What a helical surface asks of a small binder

The target is a DUF2624 domain-containing protein from Bacillaceae, perhaps shown here as a single domain.

Target sequence: MKIVQQIVNKKVNNITPKELLKYSKQYNIPITDQQAHTLVSVIRQQPVNIYNLEERRNLIKQIAQVTDRETARRVNELFQQLM

The starting design is a minibinder of 65 residues.

Starting binder sequence: SEEIERIKRMRDRFKEAVKRRAKEAENSSGGEPAKRAILLIGLILLAALKEALEYLEEEERKKNQ

How does it sit? Two binder helices, joined by a short loop, lie against a mostly helical face of the target. The first helix places Ile7 by the target's Val4, and Met10 and Phe14 by its Leu82. The second makes more of the contact: Leu43 reaches the target's Tyr23 and Tyr27, Ile44 sits among Val12, Ile15, Leu20 and Leu39, and Glu51 forms a salt bridge with Lys11. Nothing here is measured: the structures are modelled, and each verdict on binding reflects how favorably a structure prediction model rates that variant's interface.

1. What follows from three replacements at once: valine in place of Arg21, aspartate in place of Ile44 and glycine in place of Leu49? The mutant is a far poorer predicted binder, so the starting design remains the best design so far. Arg21 hardly met the target, but Ile44 filled a greasy pocket and Leu49 lay on the target's Leu82. The model finds no reliable placement for the mutant. A negative charge at 44 probably suits that pocket badly, though the three replacements cannot be separated.

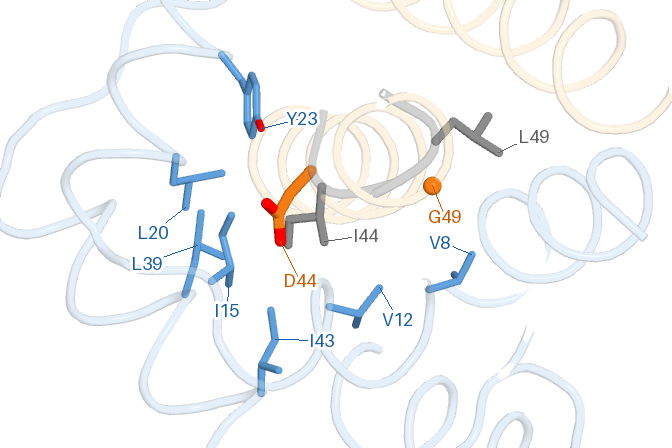
Aspartate at 44 and glycine at 49 in orange, the old side chains in gray, and target residues including Val12, Ile15, Leu20 and Leu39 in blue. Here and below, any dashes link polar atoms that lie close in one sampled model; a bond that most other predictions lack is treated as absent in the text.

2. How does the starting design take glutamate in place of Ile7, tyrosine in place of Leu43 and asparagine in place of Ala48? Binding is predicted to be greatly impaired, and the mutant is set aside. Ile7 touched the target's Val4, Leu43 lay among Leu20, Tyr23, Ser24, Tyr27 and Ile29, and Ala48 rested on Val8 and Lys11. No dependable pose replaces these contacts. Tyrosine and asparagine both bring polarity and extra size to close-packed places, which may be the trouble, but the trio hides each one's share.

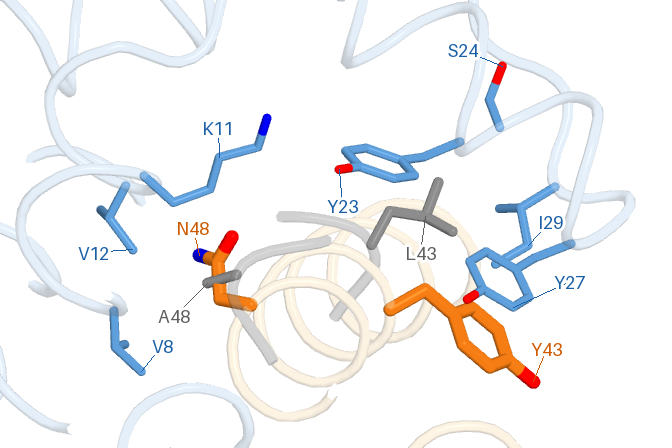
Tyrosine at 43 and asparagine at 48, with the target's Val8, Lys11, Tyr23, Tyr27 and Ile29 among the residues drawn.

3. Would arginine in place of Leu43, together with leucine in place of Ala48, serve better? This mutant too is a far poorer predicted binder, and the starting design stays in front. Leu43 had sat between the target's two tyrosines, Tyr23 and Tyr27, and Ala48 had been close to Val8 and Lys11; now neither residue has a trustworthy position. A charge at 43 is likely to be unwelcome in such a greasy setting, but the pair leaves open which replacement does the harm.

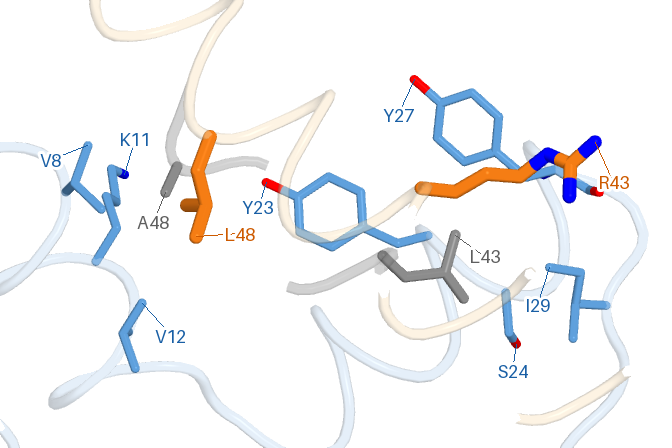
Arginine at 43 and leucine at 48, near the target's Val8, Lys11, Tyr23, Tyr27 and Ile29.

4. What if position 48 changes alone, with isoleucine in place of Ala48? That one replacement is predicted to impair binding severely, so nothing is carried forward. Alanine had touched the target's Val8 and Lys11 with only a methyl group. Isoleucine is just as greasy but bulkier, and the model loses its confidence in the pose. Since greasiness is kept, size is the likelier problem: there seems to be little spare room here.

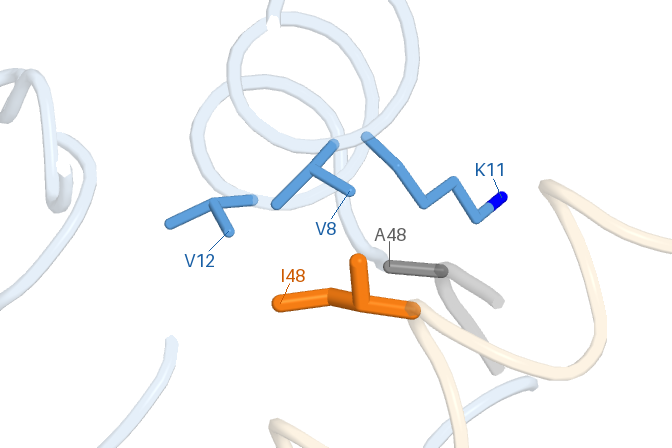
Isoleucine at 48 beside the target's Val8, Lys11 and Val12.

5. Could a long, flexible, charged side chain manage there, with arginine in place of Ala48? The mutant is a poorer predicted binder, plainly so, though the drop is less steep than with isoleucine. The best design so far is unchanged. Once more the small contact with the target's Val8 and Lys11 gives way to an uncertain pose. Bulk remains a reasonable explanation, as arginine is much larger than alanine.

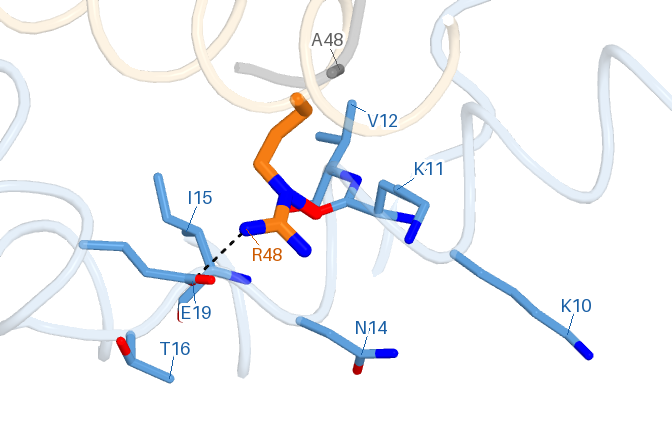
Arginine at 48, drawn with target residues including Lys11, Val12, Ile15 and Glu19.

6. Near the start of the second helix, what does valine in place of Arg36 do? It is predicted to improve binding by a large margin, and this mutant becomes the best design so far. Both side chains lie against the target's Gln35, so the local contact hardly accounts for the gain. Valine carries no charge that must give up water at the interface, which may help. Elsewhere the fit shifts: Val18 and Arg21 of the binder now touch the target's Leu78, while Ile7 lets go of Val4.

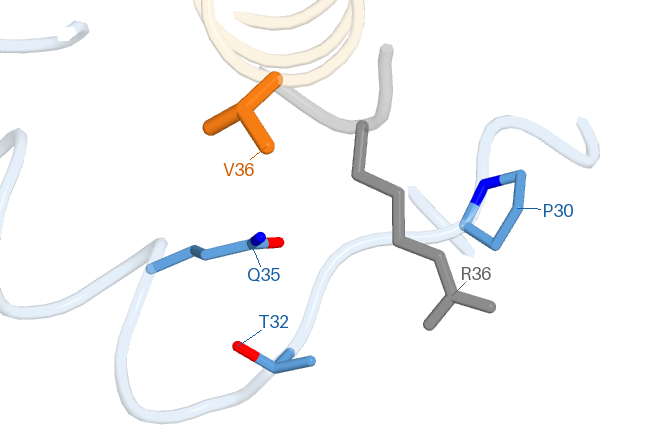
Valine at 36, with the target's Pro30, Thr32 and Gln35.

7. Back on the first helix, what comes of isoleucine in place of Val18 and asparagine in place of Glu24? The mutant is a poorer predicted binder, and the valine-36 design is kept. Val18 had touched the target's Ile29 and Leu78; isoleucine keeps only Ile29. Glu24 had been just within reach of Arg74, and asparagine makes no lasting contact. Losing a negative charge near that arginine could matter, but the two replacements came together.

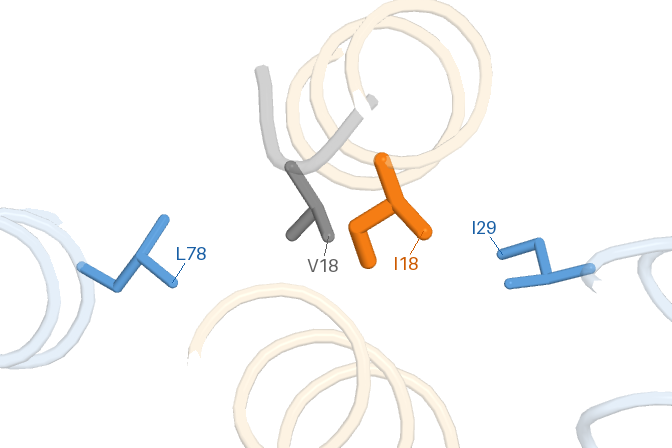
Isoleucine at 18, with the target's Ile29 and Leu78.

8. How much can hang on one methyl group, with glycine in place of Ala25? A great deal, it appears: the mutant is a far poorer predicted binder and is dropped. Yet both residues only graze the target's Arg74, so direct contact does not explain the result. Glycine is more flexible than alanine, and a loosened helix is one possible cause. Away from the site, Phe14 loses the target's Leu82 and Val18 loses Ile29.

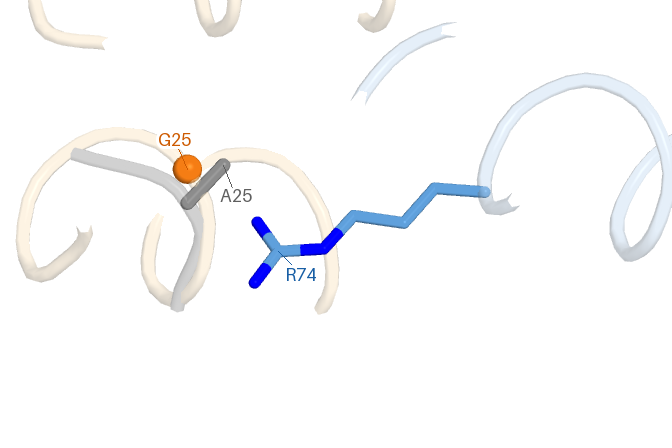
Glycine at 25 near the target's Arg74.

9. Glutamate in place of Ile7 was part of an earlier trio; what does it do alone, in the valine-36 design? Here it is predicted to improve binding, and the mutant becomes the best design so far. Ile7 had no steady partner in this design, whereas glutamate lies against the target's Val4. A polar residue may be more at ease than a greasy one where contact is this sparse. Phe14 and Ala17 also come to touch the target's Gln81.

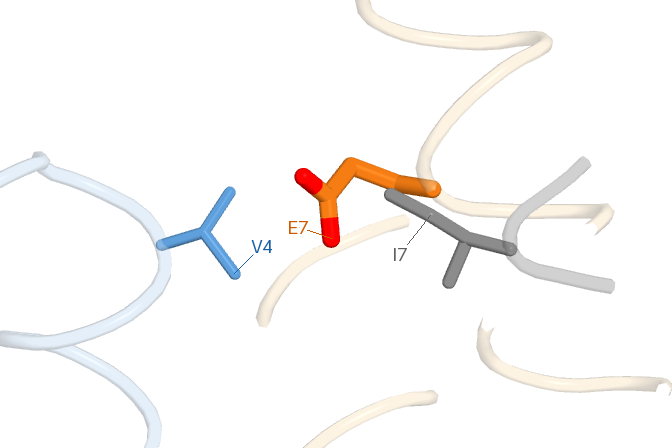
Glutamate at 7 beside the target's Val4.

10. Can extra contacts mislead, as with arginine in place of Leu39? The mutant is a far poorer predicted binder, and the glutamate-7 design stands. Leu39 touched the target's Ile29. Arginine keeps that contact, adds Pro30, and its side chain even hydrogen-bonds to the backbone of Pro30. The likely cost is placing a charge where a greasy side chain had been. Farther off, Glu7 loses Val4, and Phe14 and Ala17 lose Gln81.

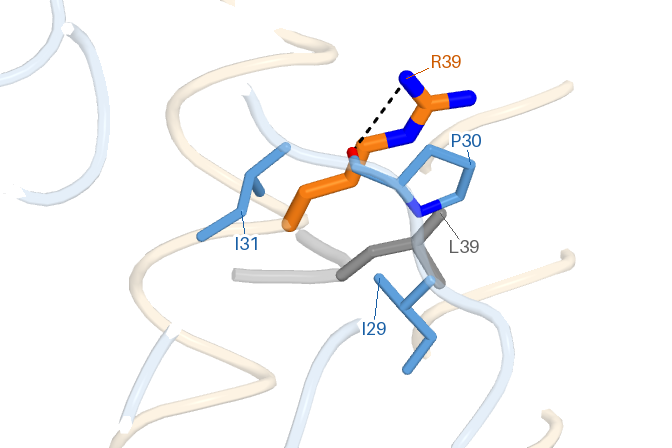
Arginine at 39, with the target's Ile29, Pro30 and Ile31.

11. What does the second helix make of glutamate in place of Leu45? Binding is predicted to suffer badly, and the best design so far does not change. Leucine had nestled against the target's Phe79 and Leu82, and for glutamate no firm position emerges. A negative charge offers little to two greasy partners, which probably explains the loss.

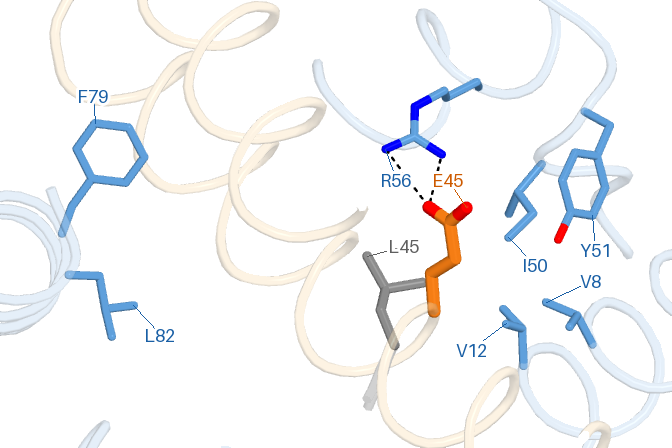
Glutamate at 45, with target residues including Val12, Ile50, Phe79 and Leu82.

12. Two places on the first helix now change together: lysine in place of Met10 and phenylalanine in place of Lys19. What is the result? The mutant is a better predicted binder and becomes the best design so far. The contacts do not say why. Met10 had touched the target's Leu82, while Lys10 has no steady partner; Phe19 merely brushes Tyr27, where Lys19 had nothing. Arg21 gains a hydrogen bond with the target's Gln81. Neither replacement can claim the gain.

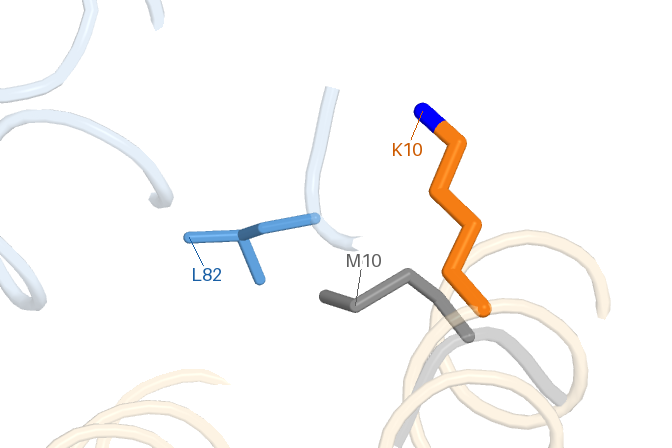
Lysine at 10 in place of methionine, near the target's Leu82.

13. What do three trims do together: leucine in place of Phe14, glycine in place of Ala34 and valine in place of Ile38? They are predicted to improve binding, and this mutant is carried forward. Leu14 keeps the target's Leu78 and Gln81 but gives up Leu82. Gly34 loses most of alanine's contact with Thr71, including a backbone hydrogen bond. Val38 moves from Arg74 to Leu78. Meanwhile Lys10 now lies on Leu82 and hydrogen-bonds to its backbone. Smaller side chains may allow a closer fit, but the credit is shared.

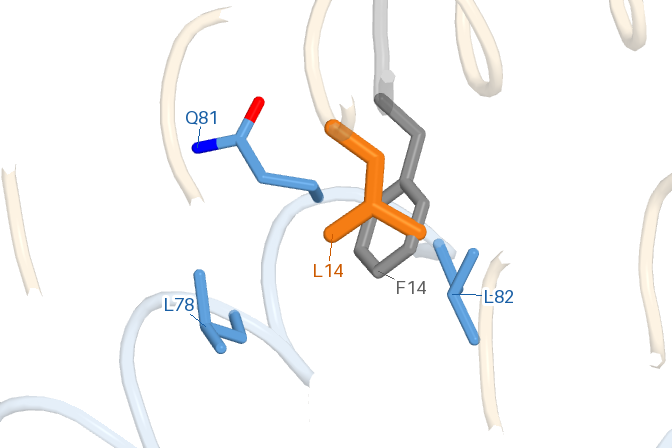
Leucine at 14, with the target's Leu78, Gln81 and Leu82.

14. Which way does the balance tip when one trim is undone, with alanine in place of Gly34? Neither way: the mutant is predicted to bind about as well, and the glycine version is retained. Alanine regains contact with the target's Thr71, but Ser28 loses Glu70 and Ser29 loses a hydrogen bond to Asp68. These changes may offset one another. In this design, then, glycine at 34 brings no clear advantage of its own.

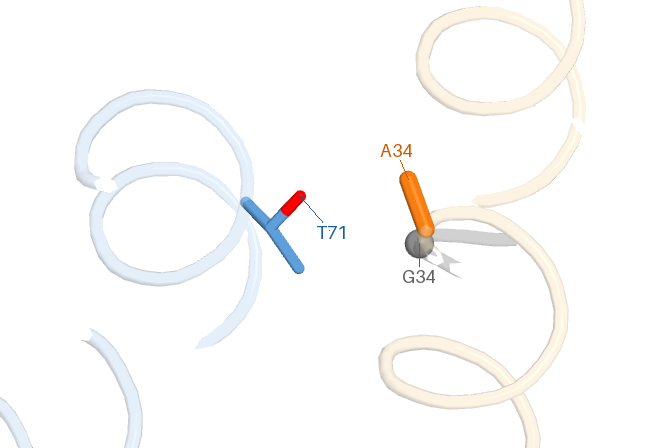
Alanine at 34 beside the target's Thr71.

15. What happens with phenylalanine in place of Lys10 and alanine in place of Leu40? The mutant is a far poorer predicted binder, so the best design so far holds. Phe10 touches the target's Leu82 and Met83 but cannot keep lysine's hydrogen bond to the Leu82 backbone. Leu40 had met Leu20, Ile31 and Leu39; alanine reaches only Leu20. That shortfall in greasy contact is a plausible cause, though the two replacements are not tested apart.

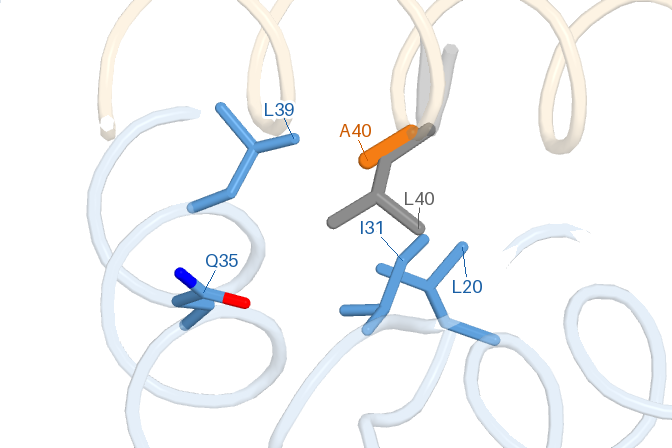
Alanine at 40, with the target's Leu20, Ile31, Gln35 and Leu39.

16. Do shape and charge matter when isoleucine stands in place of Leu43 and of Leu45, and phenylalanine in place of Glu51? Binding is predicted to be much impaired, and the mutant goes no further. Both isoleucines touch the same target residues as the leucines did. Phe51 still lies on the target's Lys11 but cannot form glutamate's salt bridge. That lost charge pairing is the clearest visible change, yet the blame cannot be assigned.

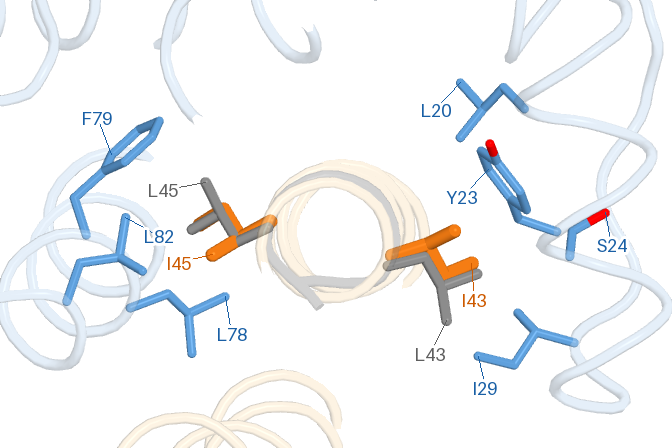
Isoleucine at 43 and 45, with target residues including Tyr23, Ile29, Leu78, Phe79 and Leu82.

17. Asparagine in place of Glu24 has appeared once in company; what does it do alone? The mutant is a poorer predicted binder, and glutamate stays. Glu24 had formed a salt bridge with the target's Arg74, despite sitting near the like-charged Glu77. Asparagine has no steady contact with the target. Losing the negative charge that pairs with Arg74 is the natural explanation.

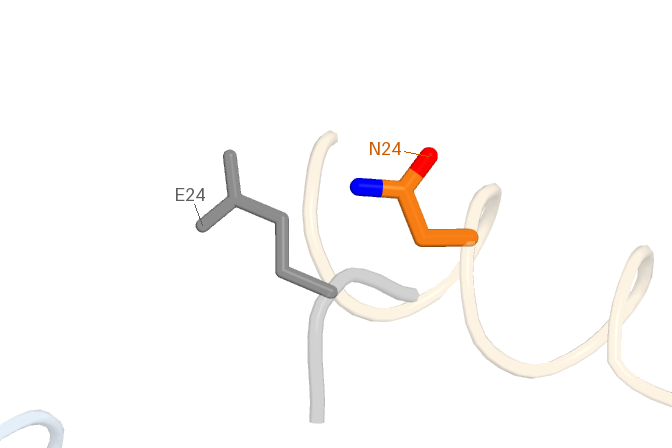
Asparagine at 24, with the old binder laid onto the new pose and no target residue close enough to be drawn.

18. Might a flexible greasy chain suit position 48, with methionine in place of Ala48? The mutant is a far poorer predicted binder and is not adopted. Methionine actually touches more of the target: Val8 and Lys11 as before, plus Val12 and Ile50. But the neighbors pay, as Ile44 loses Val12 and Ala52 loses Val4. The larger side chain seems to crowd out contacts that alanine allowed.

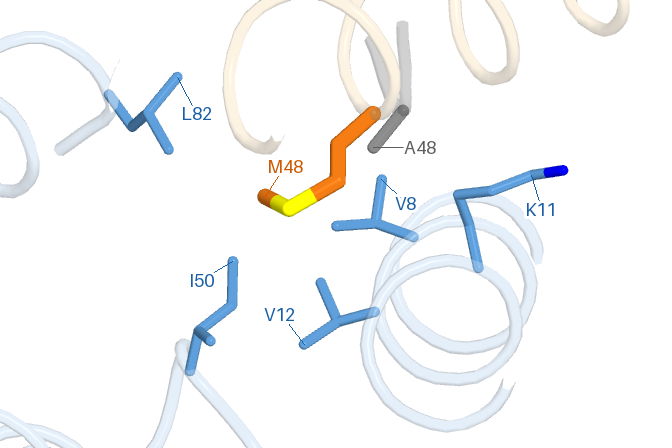
Methionine at 48, with the target's Val8, Lys11, Val12, Ile50 and Leu82.

19. And what of leucine in place of Val38 with tryptophan in place of Ala48? Binding is predicted to be far worse, and the best design so far is kept. Val38 had touched the target's Leu78, and Ala48 its Val8 and Lys11; the model places neither new side chain with confidence. Tryptophan's size is a likely problem, given how 48 responds to other large residues, but leucine at 38 may contribute.

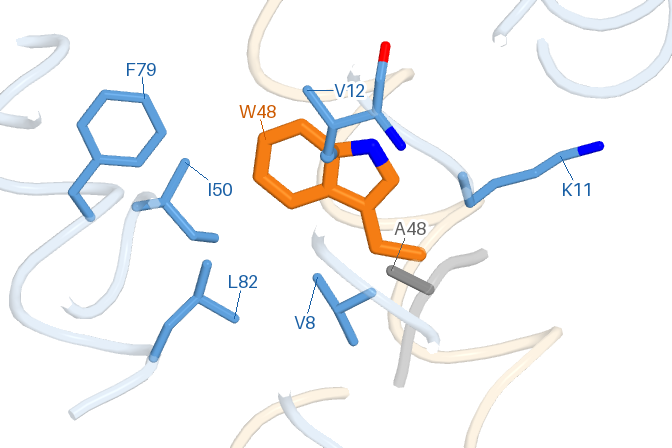
Tryptophan at 48, with target residues including Val8, Lys11, Val12, Ile50 and Phe79.

The overall best is therefore the mutant with leucine at 14, glycine at 34 and valine at 38, which also carries valine at 36, glutamate at 7, lysine at 10 and phenylalanine at 19. It is a far better predicted binder than the starting design.

Final binder sequence: SEEIEREKRKRDRLKEAVFRRAKEAENSSGGEPGKVAVLLIGLILLAALKEALEYLEEEERKKNQ

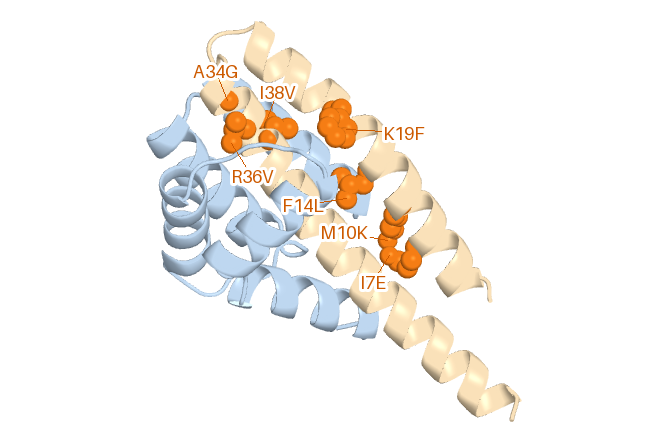
The whole complex, target in pale blue and binder in pale orange, with the side chains that differ from the start as orange spheres.

What, then, does this target want from a binder? The predictions favor a greasy stripe along the second helix: leucine at 39, 40, 43 and 45, and isoleucine at 44, facing target residues such as Leu20, Tyr23, Tyr27, Ile29, Leu39 and Phe79. Charge is clearly disfavored at 39 and 45, where it was tried alone; at 43 and 44 the warning comes only from combined replacements. Position 48 favors alanine, since isoleucine, arginine and methionine each do harm alone. Valine suits 36 far better than arginine.

On the first helix, the predictions favor glutamate at 24, opposite the target's Arg74, and alanine rather than glycine at 25. Glutamate at 7 helps once valine is at 36. Lysine at 10, phenylalanine at 19, leucine at 14 and valine at 38 belong to improved designs, but their separate worth is unsettled. Glutamate at 51, paired with the target's Lys11, looks worth keeping, though it was never tested alone. Above all, more contact is not always better: arginine at 39 and methionine at 48 both gain neighbors and still lose predicted binding.